Biochemist: The target is a Colicin D C-terminal domain-containing protein from Cyanobacteriota.

Target sequence: MILISERQLQKKFKHAADFGISGDYNLQTATAFAANIKAHVQQVRVQVISGTYRTQPVTHHFDPKTNLDVIVDKTDNYISGWRLNSFQVQAVITTGKLGGG

Starting minibinder: QRLANLSEAERREAAANAAFERRFLPKFPEMVKEVRADYERRGLSGLPPPSEDEMMSFIRDFLVANPNASDEFVMKVFRAAFMGNGND

Predicted starting complex, target first:
């Protein structure tokens, strides 16, 4: 079960549109964004890939149908996530490494 | 044949090592410099940057999985693995 801090959720809200959430950050959109992140990681088709993000060890929750990746640290805290481009997909599925932004 | 006694995995690794040495080793110092500069530009100097061994292993592992990938494709995936693109 992943943990999503309010601070991290707000910091990463720039990615909310990839997860189906539009509009400005507020209580309603934050709640919906967090719910969609949690729903993403529980999907059966999501590939759980041990790897790195900015050289830090993480788990990628990668959906091969949508190319959405949800990234959590080793204690299951939400870090970030977005719709990966094709080169990012290849880096993650082949080696688990992702450099970020 | 005696070389054919190597497992398929071992043959792929040997081919990937040879391809890395031929195609990427000559430009590897510049690839490392590019990653280090990007890390500093993004203000990530408080985090450990990727080691040279990690970056070499990435290229070799990618070539094992993708033996026919072009140099350009490998470089784009390398940059995706180690550098930012504004999406995080």
């Amino acid at each position: 079960m992943i943990l999503i801090s309010e601070r991290q959720l707000q910091k990463k809200f720039k990615h909310a549109a990839d997860f189906g959430i539009s509009g400005d950050y507020n209580l309603q959109t934050a709640t919906a964004f967090a719910a969609n992140i949690k729903a993403h990681v529980q999907q059966v088709r999501v590939q759980v890939i041990s790897g790195t993000y900015r050289t830090q060890p993480v788990t990628h929750h990668f959906d091969p149908k949508t190319n959405l990746d949800v990234i959590v640290d080793k204690t299951d805290n939400y870090i970030s996530g977005w719709r990966l481009n094709s080169f990012q997909v290849q880096a993650v599925i082949t080696t688990g490494k992702l450099g970020g932004g | 044949q005696r070389l054919a006694n190597l497992s398929e995995a071992e043959r792929r690794e040997a081919a990937a090592n040879a391809a890395f040495e031929r195609r990427f080793l000559p430009k590897f110092p510049e690839m490392v410099k590019e990653v280090r500069a990007d890390y500093e530009r993004r203000g990530l100097s408080g985090l450990p940057p990727p080691s040279e061994d990690e970056m070499m292993s990435f290229i070799r592992d990618f070539l094992v999985a993708n033996p026919n990938a072009s140099d350009e494709f490998v470089m784009k995936v390398f940059r995706a693995a180690f550098m930012g693109n504004g999406n995080d």

Structural biologist: All structures here are computed, so every effect on binding is a prediction, not a measurement.

Biochemist: What do P48Q, G84D and N85D do in the binder's loops?

Structural biologist: Together they are predicted to be advantageous, and this variant becomes the incumbent, the design we build on. Position 48 loses its backbone hydrogen bond to target T55, but D84 gains a salt bridge to target R54, D85 and N87 hydrogen-bond to target Q88, and D88 pairs with target K12. An acidic tail probably suits this basic patch.

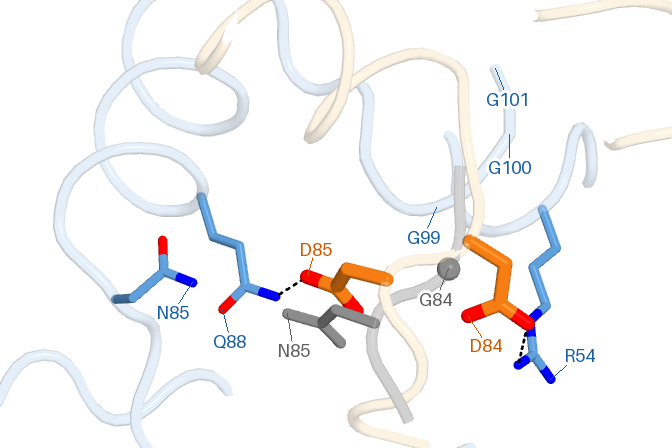
Binder N85D and G84D, with old side chains gray and new ones orange, near target R54 and Q88 in blue. The close-ups each come from a single predicted structure, whose polar contacts are dashed; the description keeps to bonds found in a majority of the models.

Biochemist: What about F73L, A80Q and N87W?

Structural biologist: That set is predicted to be severely damaging, with no reliable binding mode. In the incumbent, F73 and A80 of helix 3 lie against target F87, and A80 makes a backbone hydrogen bond to target G99. Glutamine may crowd that close approach, though replacing N87 also sacrifices its bond to target Q88.

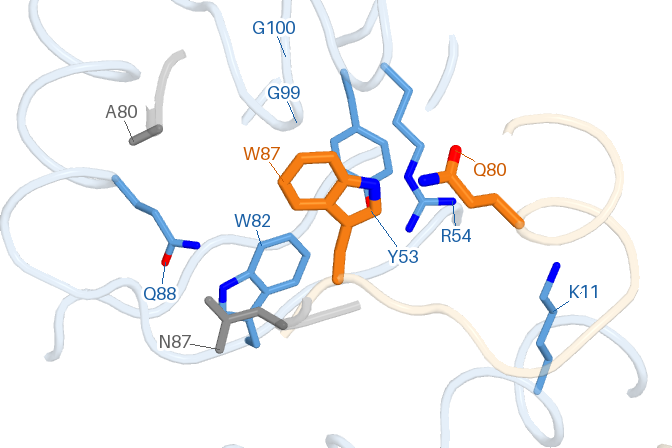
Binder N87W and A80Q near target W82, Q88 and G99.

Biochemist: And Q48L with F82D?

Structural biologist: The pair is predicted to be very damaging, and the binder cannot be placed with confidence. Q48 has no lasting contact, whereas F82 in helix 3 rests on target K97. I suspect that aspartate, despite its complementary charge, cannot replace the ring's packing.

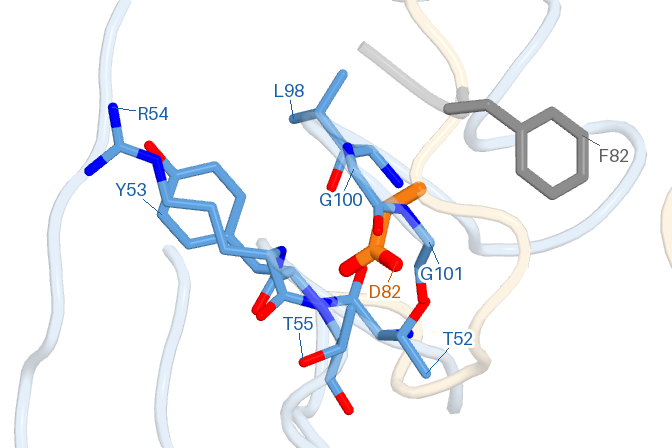
Binder F82D, overlaid on the incumbent's pose, near target R54, L98 and G101.

Biochemist: How do N66D, A81K and D85F fare?

Structural biologist: They are predicted to be highly damaging, leaving no convincing complex. The backbone of binder A81 hydrogen-bonds to target G100 and G101, so a long lysine might force the chains apart. D85F also removes the group that bonds to target Q88, while N66 only grazes target Q90.

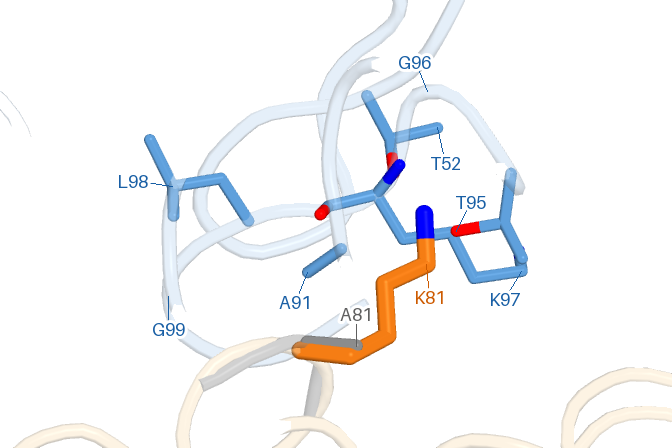
Binder A81K, overlaid on the incumbent's pose, near target A91, K97 and G99.

Biochemist: Suppose we take V77Q, R79K and D84G.

Structural biologist: This variant is predicted to be severely damaging, and its placement is uncertain. Binder V77 nestles among target F87, Q90 and A91, where polar glutamine may fit poorly. D84G also gives up the salt bridge to target R54, whereas R79 has no stable contact to lose.

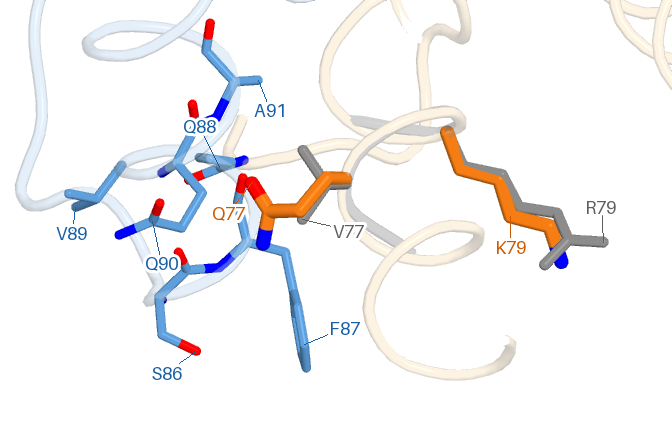
Binder V77Q and R79K, overlaid on the incumbent's pose, near target F87, Q90 and A91.

Biochemist: What happens with Q48I, E54D and K76G?

Structural biologist: They are predicted to be tolerated, with essentially no change, so the incumbent stays. Binder position 48 remains unengaged, position 54 loses a faint contact with target K97, and G76 gives up most of the lysine's packing against target F87. Those contacts appear dispensable.

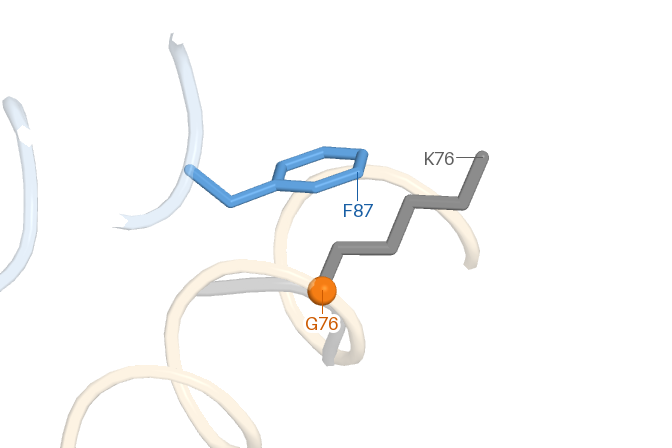
Binder K76G beside target F87.

Biochemist: What about Y39K and R42P in helix 1, with D88T at the tail?

Structural biologist: The combination is predicted to be damaging. Binder D88 forms salt bridges with target K12 and R54 and hydrogen bonds with H15, Y53 and S80. Threonine manages only backbone bonds and packing against Y53. That loss is a plausible cause, but P42 also drops a bond to target G99 and may distort its helix, and position 39 moves from target T55 to G100.

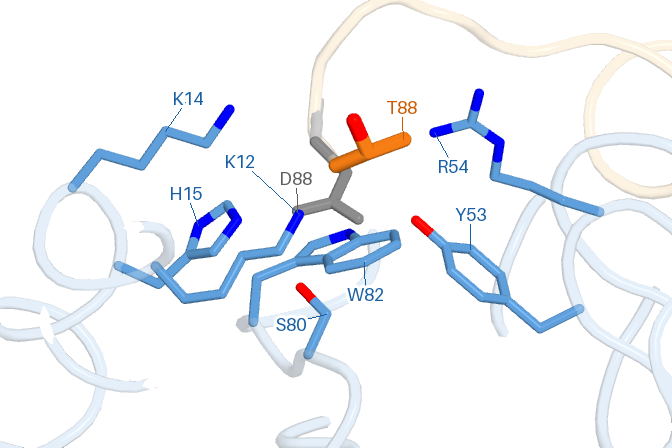
Binder D88T among target K12, H15, Y53, R54 and S80.

Biochemist: And K76S with A81D, both in helix 3?

Structural biologist: These are predicted to be very damaging, with no dependable docking. Since the variant with glycine at binder position 76 is tolerated, suspicion falls on A81D, which would put a charge where the two backbones meet.

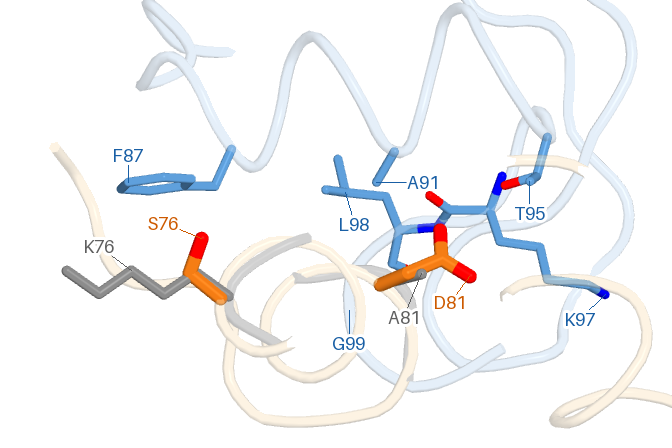
Binder A81D and K76S, overlaid on the incumbent's pose, near target F87, K97 and G99.

Biochemist: How about E54D, K76W and A81Y?

Structural biologist: This trio is predicted to be highly damaging, again without a credible complex. E54D also occurs in a tolerated variant, so the large rings are likelier causes. Tryptophan could crowd target F87, and tyrosine could obstruct the target's glycine tail.

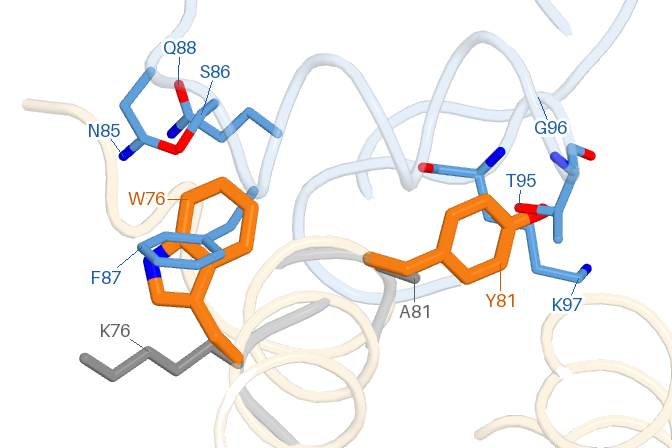
Binder A81Y and K76W, overlaid on the incumbent's pose, near target F87, T95 and K97.

Biochemist: What comes of Q48E, A81L and F82G?

Structural biologist: They are predicted to be severely damaging, and no trustworthy arrangement emerges. Even nonpolar leucine may be too large for binder position 81. However, F82G also removes the packing against target K97 and could loosen helix 3.

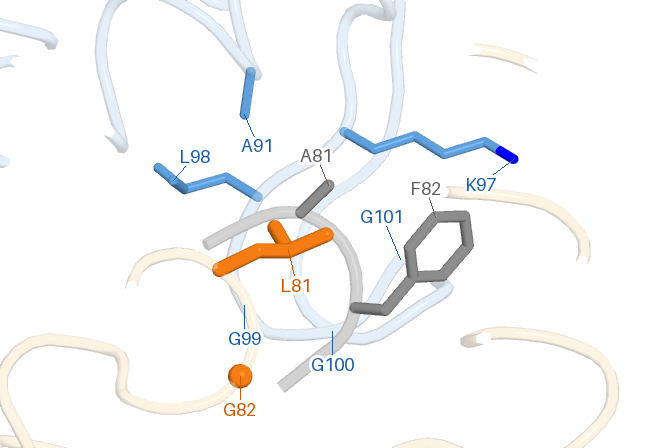
Binder A81L and F82G near target K97, G100 and G101.

Biochemist: And R42N, F58S and A81Y?

Structural biologist: The variant is predicted to be very damaging, with no well-defined binding mode. It replaces the arginine that bonds to target G99 and the helix 2 ring that covers target T95. Every replacement of binder A81 so far accompanies such a collapse, suggesting a size limit, although none occurs alone.

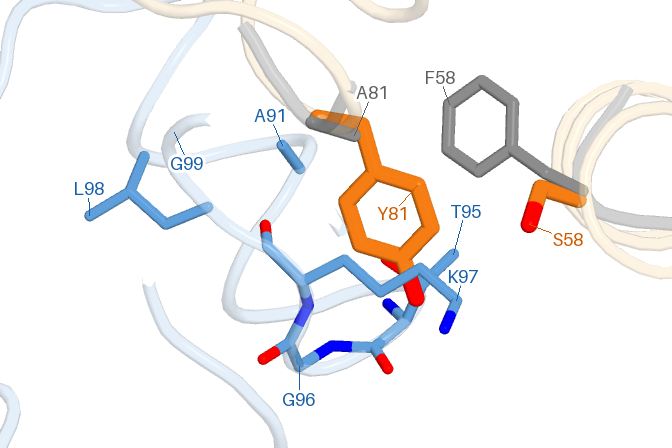
Binder A81Y and F58S, overlaid on the incumbent's pose, near target A91, T95 and K97.

Biochemist: What do Y39Q, V77F and N87L give?

Structural biologist: Their joint effect is predicted to be highly damaging. Q39 only brushes target T55, L87 cannot keep the hydrogen bond to target Q88, and F77 touches target F87 and Q90 but no longer A91. Binder R42 also loses its bond to target G99. Several losses probably add up.

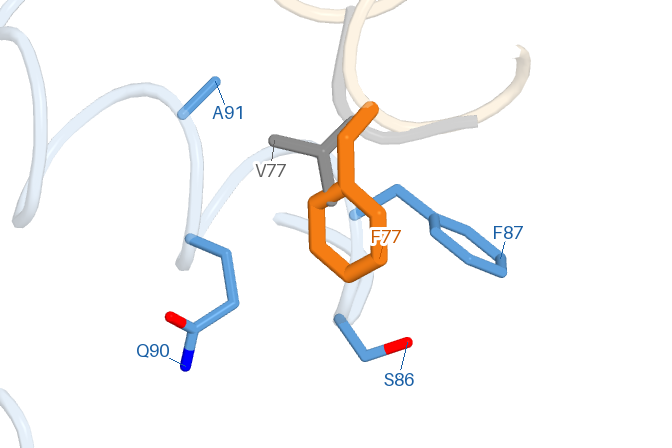
Binder V77F near target F87, Q90 and A91.

Biochemist: How does E54K with D88P compare?

Structural biologist: It is predicted to be severely damaging. P88 makes just backbone bonds to target K12 and S80, and both salt bridges vanish. Binder E54 only skims target K97, so the missing aspartate seems the larger loss, though the charge reversal may contribute.

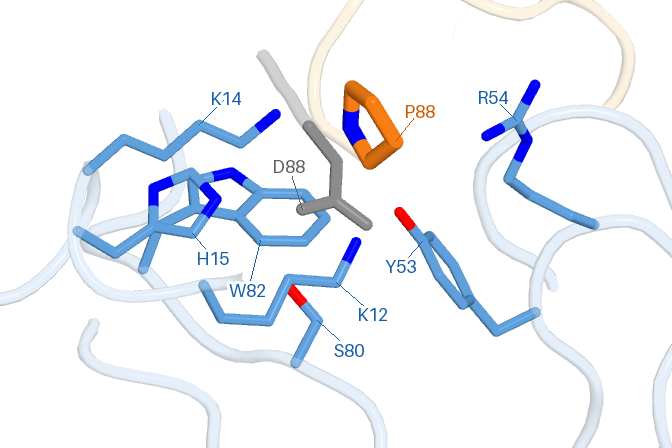
Binder D88P among target K12, Y53, R54 and S80.

Biochemist: What about A80E, M83K and N87D?

Structural biologist: These are predicted to be very damaging, and the binder shifts. D87 gains salt bridges to target K12 and R54, E80 bonds to target N85, and K83 grazes target Q88. But binder positions 42 and 80 lose their bonds to target G99, and Y39 leaves target T55. New charge pairs apparently cannot make up for the original fit.

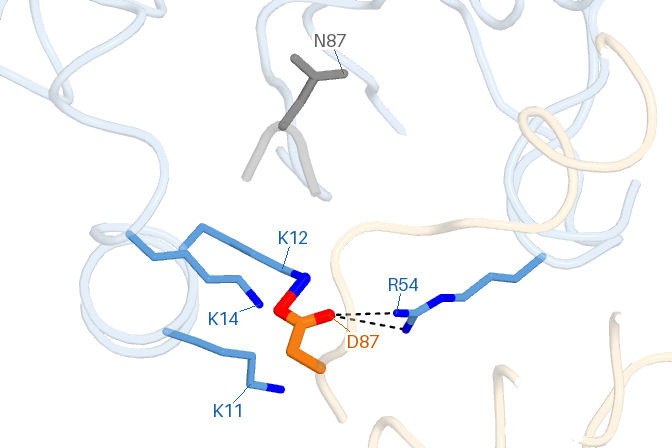
Binder N87D near target K12 and R54, with the old binder overlaid on the new pose.

Biochemist: And K76M with F82W?

Structural biologist: That pair is predicted to be tolerated, about level with the incumbent, which stays. Methionine preserves the packing against target F87, and tryptophan keeps target K97 while reaching G101. This fits a preference for an aromatic ring at binder position 82.

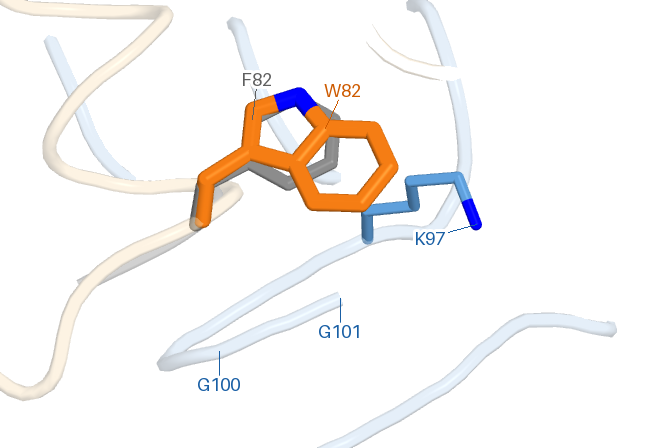
Binder F82W beside target K97, G100 and G101.

Biochemist: What if K76M comes with V77F?

Structural biologist: This is predicted to be advantageous and becomes the incumbent. M76 lies on target F87, and F77 on target Q90 and A91. Binder Y39 trades target T55 for G100 and the backbone of R54, and binder L44 packs against R54, although D84 loses its salt bridge. So phenylalanine can fit at 77, and its earlier setback probably depends on Y39Q or N87L.

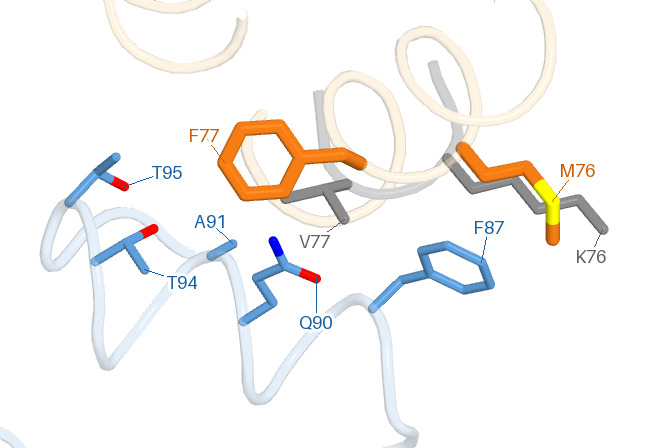
Binder V77F and K76M near target F87, Q90 and A91.

Biochemist: From there, what about R42K with the reversions M76K and F77V?

Structural biologist: The set is predicted to be advantageous and is carried forward. K76 still touches target F87, and V77 again spans target F87, Q90 and A91. K42 gives up the bond to target G99 but no longer holds a positive charge beside target R54. Only R42K separates this variant from the first improved design, so the net gain belongs to that substitution, plausibly through reduced repulsion.

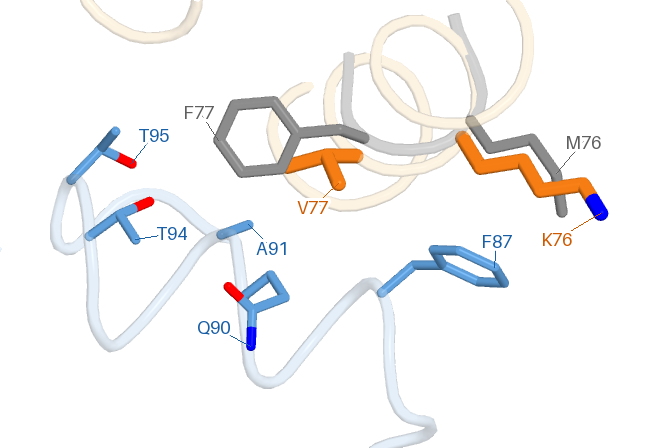
Binder F77V and M76K near target F87, Q90 and A91.

Biochemist: How do L44K, F82W and D85N fare?

Structural biologist: They are predicted to be damaging. In this incumbent, binder L44 packs against target R54 and D85 forms a salt bridge with it. Both interactions go, as do contacts from binder L47, Q48 and P50 to target T55 and Q56, although D84 picks up a bridge to R54. The new tryptophan keeps the ring's packing but loses a backbone bond to target G100. I mainly suspect the two loop substitutions.

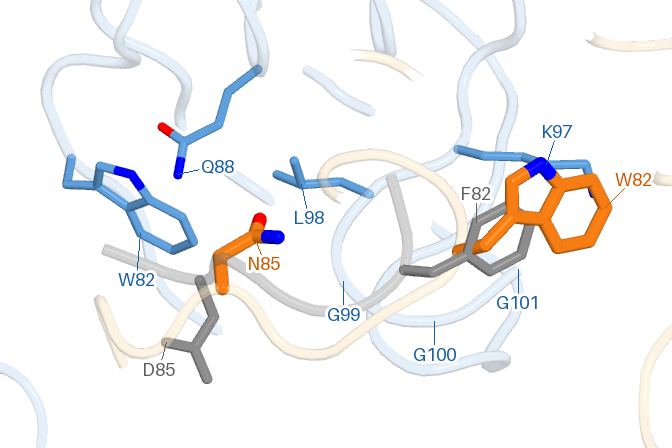
Binder F82W and D85N near target Q88, K97, G99 and G101.

Biochemist: And Y39H, M83H and D85W?

Structural biologist: That variant is predicted to be severely damaging. H39 preserves the contacts with target G100, and H83 adds a backbone bond to it. But W85 forfeits the salt bridge to target R54 and scarcely engages anything, and the loop contacts with target T55 and Q56 disappear. Losing the acid is again a likely contributor.

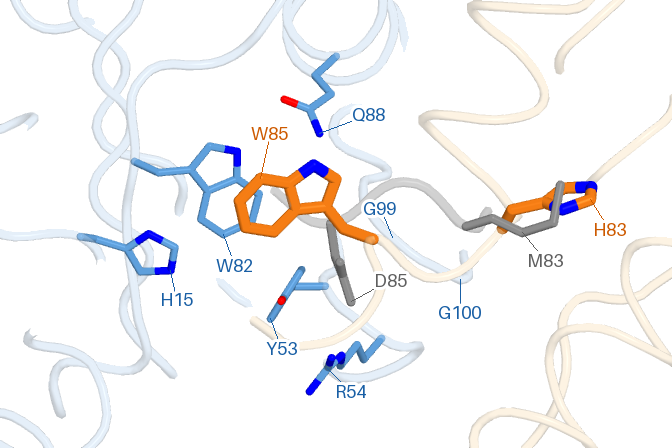
Binder D85W and M83H near target R54, W82, G99 and G100.

Biochemist: Which design is best overall?

Structural biologist: The one carrying R42K, P48Q, G84D and N85D. It is predicted to bind far better than the starting design, with a confidently modeled interface.

Final sequence: QRLANLSEAERREAAANAAFERRFLPKFPEMVKEVRADYERKGLSGLQPPSEDEMMSFIRDFLVANPNASDEFVMKVFRAAFMDDGND

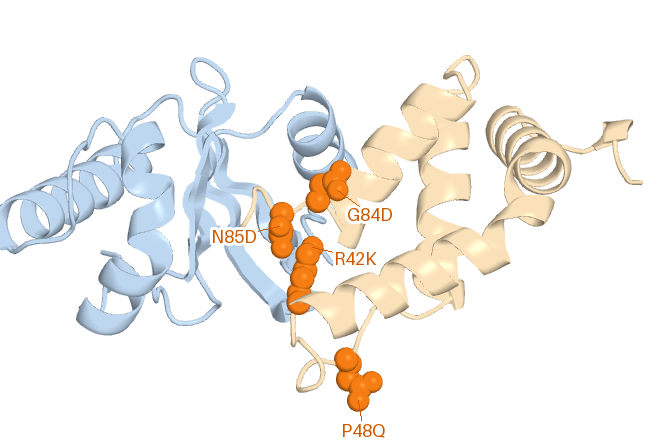
The final complex, with the target pale blue, the binder pale orange and side chains that differ from the start as orange spheres.

Biochemist: So what does this target want from a binder?

Structural biologist: The predictions favor close packing by helix 3, with binder F73, V77 and A80 against target F87, and F58 from helix 2 on target T95. They favor alanines at 80 and 81 and an aromatic ring at 82, where the binder's backbone bonds to target G99 through G101. Position 76 is permissive, and 77 accepts valine or, in some settings, phenylalanine. Binder Y39 on target G100 and the loop from L44 to P50 on target R54 through Q56 complete that surface.

They also favor an acidic tail, with D85 facing target R54 and D88 engaging target K12, H15, Y53, R54 and S80, and they prefer lysine to arginine at binder position 42. They argue against bulk or charge at 80 and 81, losing the ring at 82, and removing the acids at 85 and 88. Because the substitutions come in groups, most of these single-position preferences remain inferences.